The target was a DUF4364 family protein from Clostridia.

Target sequence: MNIEAIAQNKLLILYLLKTINIPLSELQILRTVTENNWLNYFDLKECMFELMESNLVEQRETPSGNFYSVTELGKNTLFYLEKELLSSQRRAIDEYCDANRDELRLETELSAEYLKIDEGEYKVMLKVLENSVPVFELNLITYSQATAEAFIGKWKRVAPKIYRRTYDDLAE

Starting minibinder sequence: MTFKELLIEKVGLPEEEANIFIENAIKSPMSIKEYLKKVRKVDPAFSGLTDEQIEEYAKAFEQYKRDNPDYVKEVLQ

Computed backbone of the complex, before any changes:
């Protein structure tokens, strides 16, 4: 494969995905590149389409959506071409990944669901996962759908604190 | 239906992605019709939009901007 013609935007995405070193959802990638003004919406969508066509990025389907990671071919391509990406751009990506990796991992390693277990009773199931295995789980009974949905909506924001505090309290 | 509702309910975007789409469409120098035609080519979620639907969506986008002037000012800041 001739990899010398790869566009700068594709190289940016490859570098991001390799450096973050966890699978990301398309929404996480999109938010990252648009918030940092690295790519706009259309440019990301075009690049992701082309990177998957070229087998440099792979998609994995999960119940919570599609996640993307760099392939071995993508890593090899990046090994030969990463210096074509400006050093300032590489540094910006490195700094972003160092600052945000844990939060991004938590977003994909959290689960929040509820189910109706009886008339007027709802079980809320809140989880932290590691490698798809629940390592922390809260089950709460609520008495309205609105309360259950409110708990679901808050889990992503509060989970790291609750998990860390619980672990520290029990481990000390 | 509002433009955001069209993106969520008809195109099937998550709400956060719809917000990002709208923000980037407001910032874009392209007309919304050109923007939608280009996205249709590369995003499977949009691939089923007809030219007639794109006209409909473009009208909804312009109405969305008229209905949310403070947000438009914030985005263009």
């Amino acid at each position: 494969m001739n990899i010398e013609a790869i566009a700068q935007n594709k190289l940016l995405i490859l570098y991001l995905l390799k450096t973050i070193n966890i699978p990301l959802s398309e929404l996480q990638i999109l938010r990252t590149v648009t918030e940092n003004n690295w790519l706009n919406y259309f440019d990301l969508k075009e690049c992701m389409f082309e990177l998957m066509e070229s087998n440099l990025v792979e998609q994995r389907e999960t119940p919570s959506g599609n996640f993307y990671s760099v392939t071995e071919l993508g890593k090899n391509t990046l090994f030969y071409l990463e210096k074509e990406l400006l050093s300032s751009q590489r540094r910006a990506i490195d700094e972003y990944c160092d600052a945000n990796r844990d939060e991004l991992r938590l977003e994909t390693e959290l689960s929040a669901e509820y189910l109706k277990i009886d008339e007027g009773e709802y079980k809320v199931m809140l989880k932290v996962l590691e490698n798809s295995v629940p390592v922390f789980e809260l089950n709460l009974i609520t008495y309205s759908q609105a309360t259950a949905e409110a708990f679901i909506g808050k889990w992503k924001r509060v989970a790291p604190k609750i998990y860390r505090r619980t672990y520290d309290d029990l481990a000390e | 239906m509002t433009f955001k509702e069209l993106l969520i309910e008809k195109v099937g975007l998550p709400e956060e992605e719809a917000n990002i789409f709208i923000e980037n469409a407001i910032k874009s120098p392209m007309s919304i019709k050109e923007y939608l035609k280009k996205v249709r080519k590369v995003d499977p979620a949009f691939s089923g939009l007809t030219d007639e639907q794109i006209e409909e969506y473009a009208k909804a986008f312009e109405q969305y901007k008229r209905d949310n002037p403070d947000y438009v000012k914030e985005v263009l800041q």

All structures and binding outcomes described here came from computational prediction, and none was measured.

## Trial 1: N24G

The first mutation, N24G, removed a side chain from the binder's second helix. Asn24 had rested against the target's Tyr41 and formed a hydrogen bond with its backbone. Introducing N24G into the binder raised its predicted affinity for the target, and the variant became the parent sequence. Gly24 made no persistent contact with the target, so the contacts did not explain the gain, although it suggested that asparagine was not especially well suited to this site.

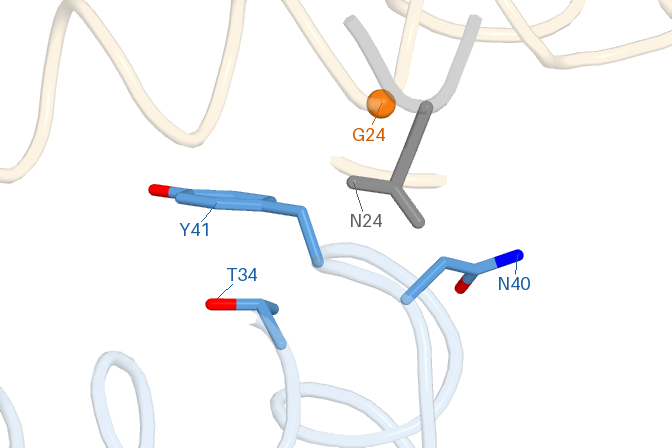
N24G near the target's Thr34, Asn40 and Tyr41, with the old side chain in gray, the new one in orange and target residues in blue. In every panel, a dashed line is a polar contact in that particular model; the description keeps to bonds found in a majority of the models.

## Trial 2: V42I

V42I enlarged a residue in the binder's third helix, where Val42 lay against the target's Phe42, Lys45, Glu46 and Phe49. Predicted affinity held after this mutation, and the parent sequence was retained. Ile42 touched the same residues. Elsewhere, the binder's Val39 reached the target's Phe42, while its Ile20 lost contact with Arg31 and its Asp43 lost a hydrogen bond to Tyr41. The site apparently accommodated either branched hydrophobic side chain, with no net benefit from the extra carbon.

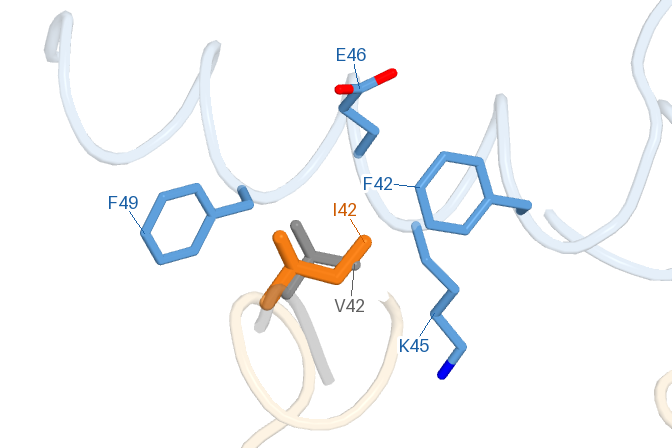
V42I with the target's Phe42, Lys45, Glu46 and Phe49.

## Trial 3: D43L

The binder's Asp43, in the loop after the third helix, formed a salt bridge with the target's Lys45 and a hydrogen bond with Tyr41. When introduced into this binder, D43L severely impaired predicted binding and was not carried forward. Leu43 still touched Lys45 but could make neither polar interaction, and contacts from the binder's Ile20 to Arg31 and from its Val42 to Lys45 also disappeared. Since the hydrogen bond had been lost without penalty in trial 2, the likelier cause was the loss of a negative charge beside Lys45.

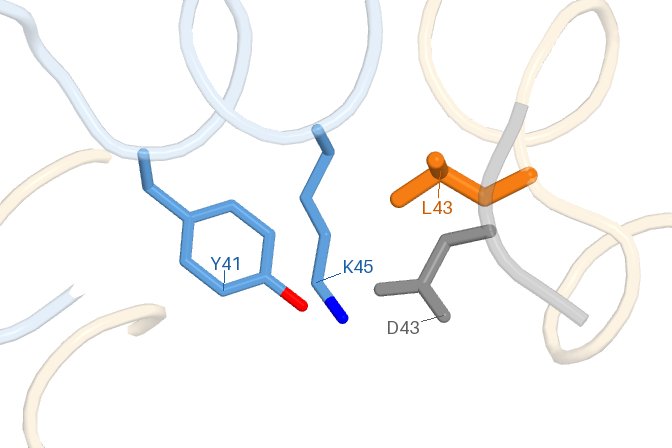
D43L beside the target's Tyr41 and Lys45.

## Trial 4: L13M

L13M altered the loop before the binder's second helix, where Leu13 only grazed the target's Tyr41. Introducing it lowered the computed affinity, and the parent sequence stood. Met13 made fuller contact with Tyr41, but the binder's Glu17 no longer touched Leu30, and its Ile20 no longer touched Tyr41. The longer, more flexible side chain may have gained its contact at the expense of the neighboring helix's fit.

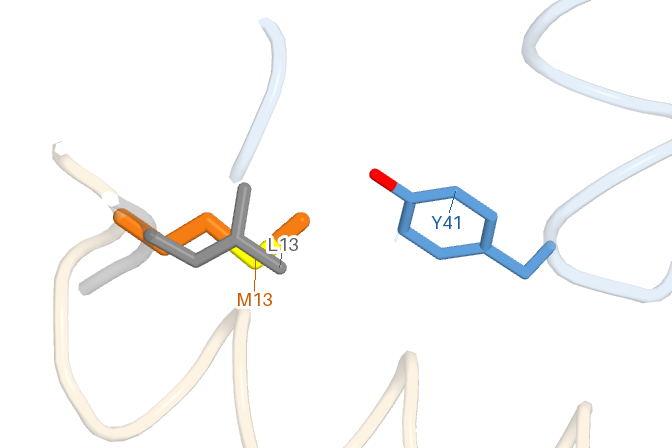
L13M beside the target's Tyr41.

## Trial 5: F46G

The binder's Phe46, another loop residue at the fringe of the target's Tyr41, was changed by F46G. As a result, predicted affinity decreased, and the mutation was discarded. Gly46 had no lasting contact with the target. The loss of so marginal a contact hardly accounted for the outcome. The aromatic ring may instead have supported the binder's own structure, including the loop bearing its Asp43, which glycine would have left more mobile.

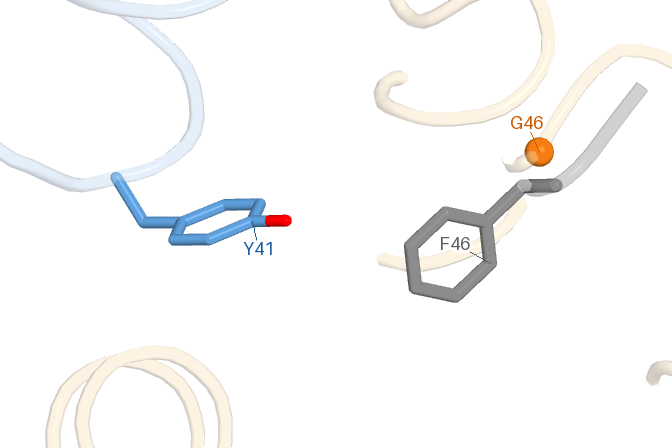
F46G near the target's Tyr41.

## Trial 6: G24S+K41G

G24S+K41G changed the binder's Gly24 in the second helix and Lys41 in the third, neither of which consistently touched the target. Together, the mutations improved predicted binding, and both entered the parent sequence. Ser24 settled against the target's Tyr41 and restored the hydrogen bond to its backbone. Gly41 remained out of contact, while the binder's nearby Val39 gained contact with the target's Phe42. A small hydroxyl side chain plausibly suited the close approach to Tyr41, but neither mutation was tested alone, so the gain could not be assigned to either.

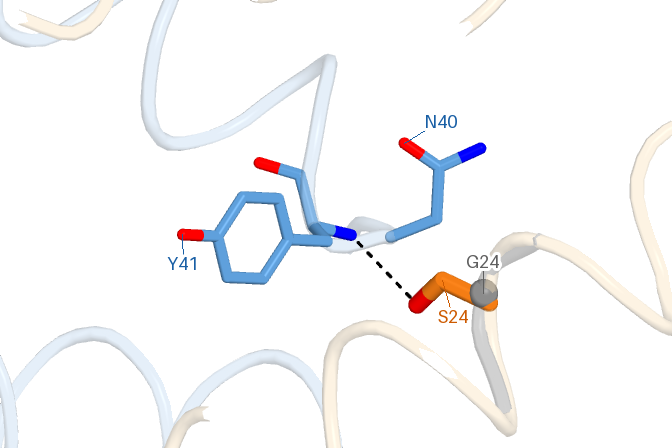
G24S with the target's Asn40 and Tyr41.

## Trial 7: L13P

L13P placed proline at the binder's Leu13, which still had only a glancing contact with the target's Tyr41. Introducing this mutation lowered the modelled affinity, leaving the parent sequence unchanged. Pro13 did not engage the target. Proline both shortens the side chain and constrains the backbone, and either change could have disturbed the loop leading into the second helix.

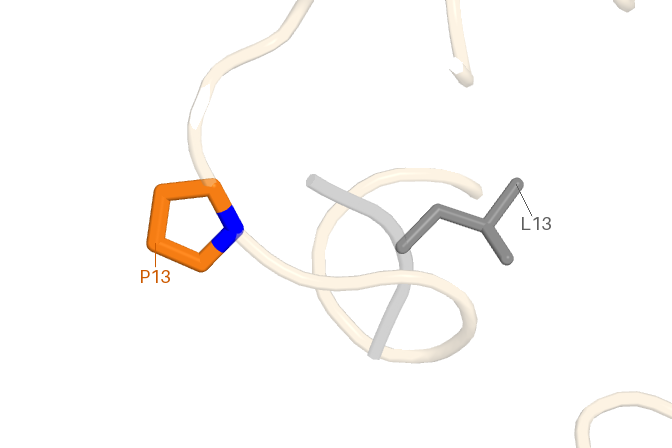
L13P, with the old binder laid onto the new pose and no target residue close enough to be drawn.

## Trial 8: E17W+I20W

E17W+I20W altered neighboring turns of the binder's second helix. Glu17 had touched the target's Leu30 and Tyr41, with a hydrogen bond to Tyr41 and a salt bridge to Lys45, while Ile20 had nestled against Leu30, Arg31 and Thr34. With these mutations, predicted affinity fell sharply, and the pair was rejected. The variant could not be placed on the target with confidence, so no new contacts could be described. Two bulky indole rings probably exceeded the space on this closely fitted face, although their separate effects were unknown.

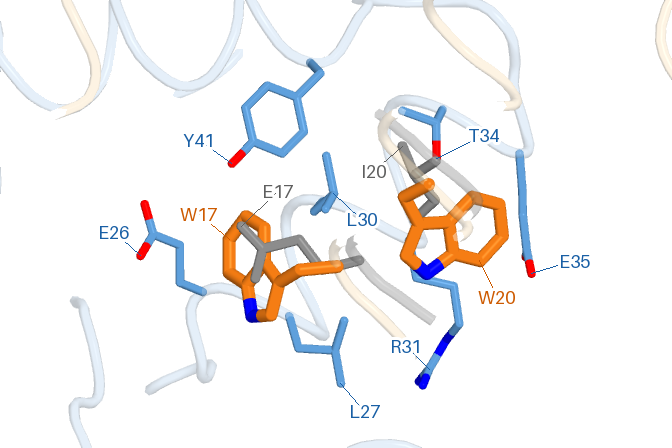
E17W+I20W among target residues including Leu27, Leu30, Arg31, Thr34 and Tyr41.

## Trial 9: L13A

L13A shortened the binder's Leu13, at the edge of the target's Tyr41, to a methyl group. In this binder, the mutation impaired predicted binding and was set aside. Ala13 made no stable contact with the target. Because methionine had increased contact with Tyr41 and had also fared worse, contact with that ring alone could not explain the series. Leucine's shape may have helped to position the loop and the adjoining helix.

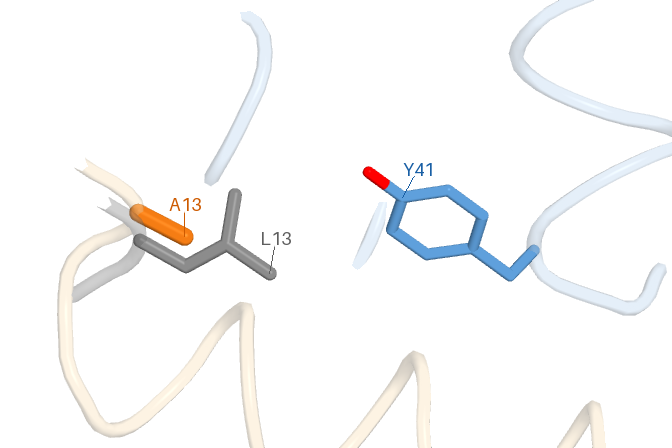
L13A near the target's Tyr41.

## Trial 10: Y35N

In the binder's third helix, Tyr35 lay against the target's Phe42 and formed a hydrogen bond with its backbone. Introducing Y35N raised the predicted affinity, and this variant became the parent sequence. Asn35 kept the contact with Phe42 but not the hydrogen bond, and the binder's Asp43 lost its hydrogen bond to Tyr41. However, the binder's Phe21, Ser24 and Ala25 all gained contact with Phe42. Removing the large tyrosine ring probably allowed the target's phenylalanine to sit more snugly between the second and third helices, a burial of hydrophobic surface that could outweigh the lost hydrogen bonds.

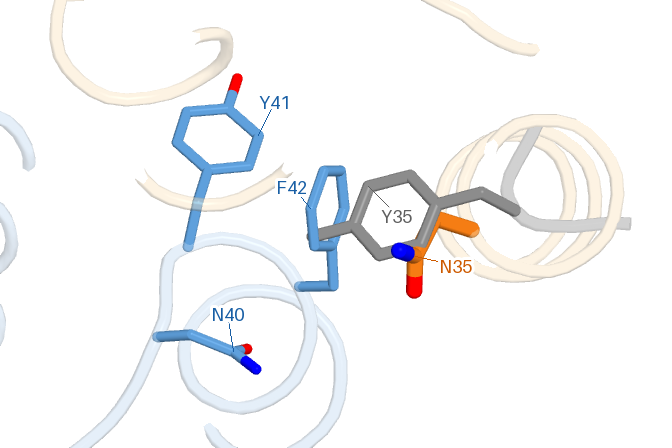
Y35N with the target's Asn40, Tyr41 and Phe42.

## Trial 11: F21Y

F21Y added a hydroxyl group to the binder's Phe21, a second-helix residue touching the target's Tyr41 and Phe42. Computed affinity held, and the parent sequence was kept. Tyr21 contacted the same aromatic residues and formed no new hydrogen bond with the target. The ring therefore seemed to supply the useful interaction, with the hydroxyl merely tolerated.

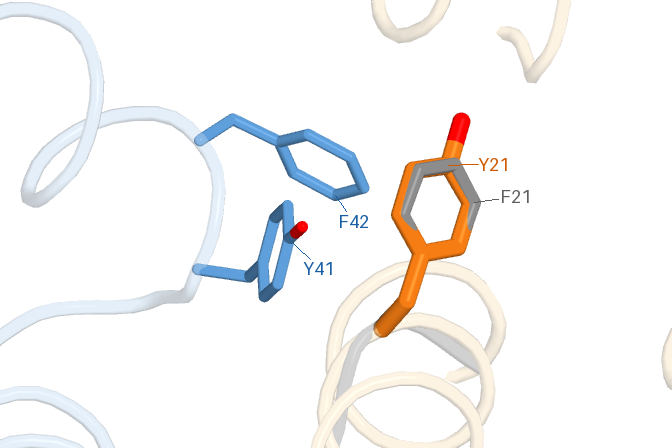
F21Y against the target's Tyr41 and Phe42.

## Trial 12: K27E

K27E reversed the charge of the binder's Lys27, which lay in the second helix and just brushed the target's Asn37. The mutation had no appreciable effect on predicted binding and was not adopted. Glu27 made no sustained contact with the target. This indifference to charge was consistent with a peripheral position whose nearest partner was neutral.

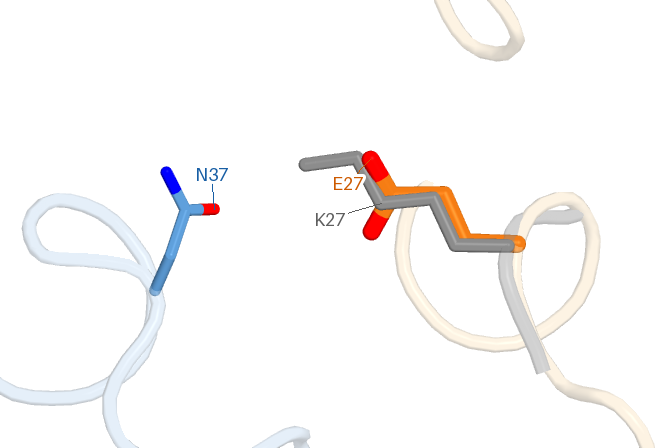
K27E near the target's Asn37.

## Trial 13: S24D+K38H

S24D+K38H changed the binder's Ser24, which touched the target's Tyr41 and Phe42 and bonded to the Tyr41 backbone, and its Lys38. That third-helix lysine lay against the target's Phe42 and Glu46 and formed salt bridges with the target's Asp43 and Glu46. Introducing the pair kept predicted affinity about the same, so the parent sequence remained. Asp24 retained the backbone hydrogen bond and touched Asn40 in place of Phe42. His38 stayed against Phe42 and Glu46, with a hydrogen bond to Glu46 replacing the salt bridges. Both sites appeared to accept alternative polar groups, although a gain at one could have masked a loss at the other.

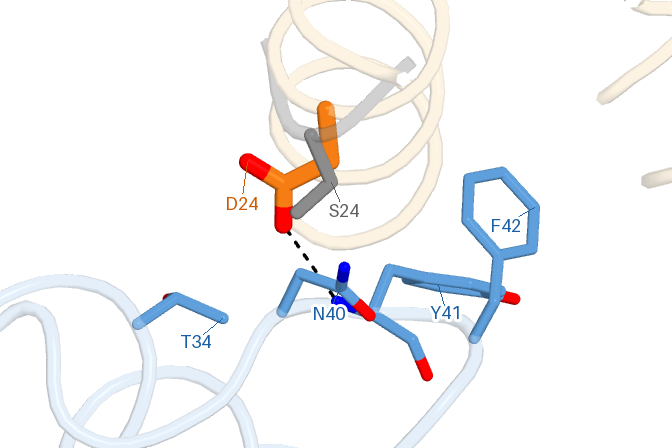
S24D with the target's Thr34, Asn40, Tyr41 and Phe42.

## Trial 14: E17Q

E17Q neutralized the binder's Glu17, which touched the target's Leu30, hydrogen-bonded to Tyr41 and paired with Lys45. Modelled affinity was essentially unchanged, as was the parent sequence. Gln17 retained only the contact with Leu30, and the binder's Val39 lost contact with Lys45. The polar interactions of Glu17 thus seemed dispensable, perhaps because the binder's Asp43 still provided a counter-charge for Lys45.

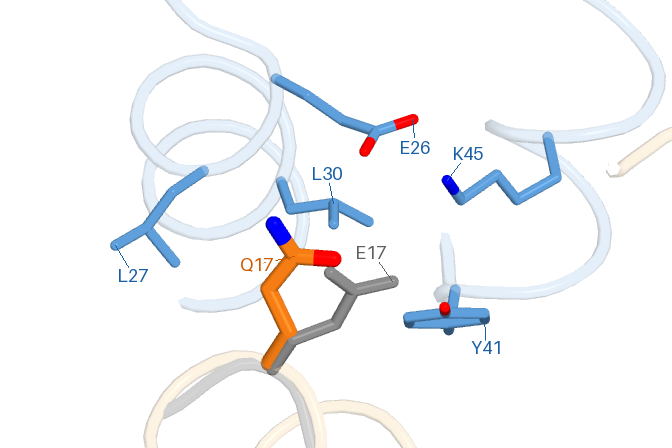
E17Q among the target's Glu26, Leu27, Leu30, Tyr41 and Lys45.

## Trial 15: L13E+E16K

L13E+E16K replaced the binder's Leu13, which skimmed the target's Tyr41, and the second-helix Glu16, which touched the target's Leu27 and formed a salt bridge with Arg31. When introduced together, the mutations had little effect on predicted binding and were not carried forward. Glu13 formed a hydrogen bond with Tyr41, while Lys16 kept the Leu27 contact without the salt bridge. The binder's Glu17 gave up Tyr41 and Lys45 and reached Leu27, and both it and the binder's Asp43 lay near the like charge of the target's Glu26. Gains and losses may have balanced, but the paired change left it unclear whether glutamate alone could replace Leu13.

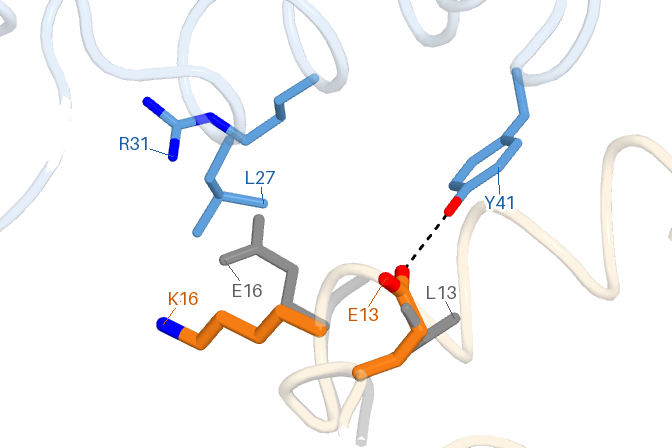
L13E+E16K with the target's Leu27, Arg31 and Tyr41.

## The final design

The best design was the parent sequence established in trial 10, which differed from the start by N24S+Y35N+K41G. Its predicted binding was much stronger than that of the starting design, and its interface was modelled with confidence.

Final sequence: MTFKELLIEKVGLPEEEANIFIESAIKSPMSIKENLKKVRGVDPAFSGLTDEQIEEYAKAFEQYKRDNPDYVKEVLQ

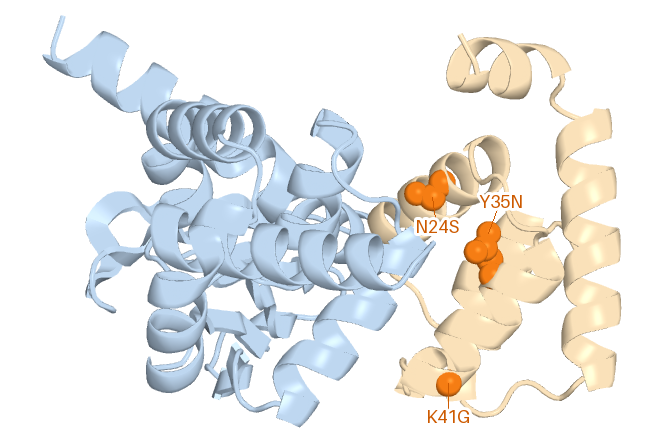
The whole final complex, with the target in pale blue, the binder in pale orange and the side chains that differ from the start as orange spheres.

The predictions favored a binder that closely enclosed the target's Tyr41 and Phe42. On the binder, this meant an aromatic ring at position 21, a small polar residue such as serine at 24, and asparagine in preference to tyrosine at 35, with Ala25 and Val39 completing the contact. Ile20 covered the target's Leu30, Arg31 and Thr34, and either valine or isoleucine served at binder position 42, against Lys45, Glu46 and Phe49.

Among the charged binder residues, Asp43 opposite the target's Lys45 had the clearest support. The charges at 17 and 27 were dispensable, as those at 16 and 38 appeared to be in paired mutations. The predictions argued against leucine at binder position 43, against tryptophans at 17 and 20 together, and against trading the loop residue Phe46 for glycine or Leu13 for methionine, proline or alanine, however slight their direct contact with the target.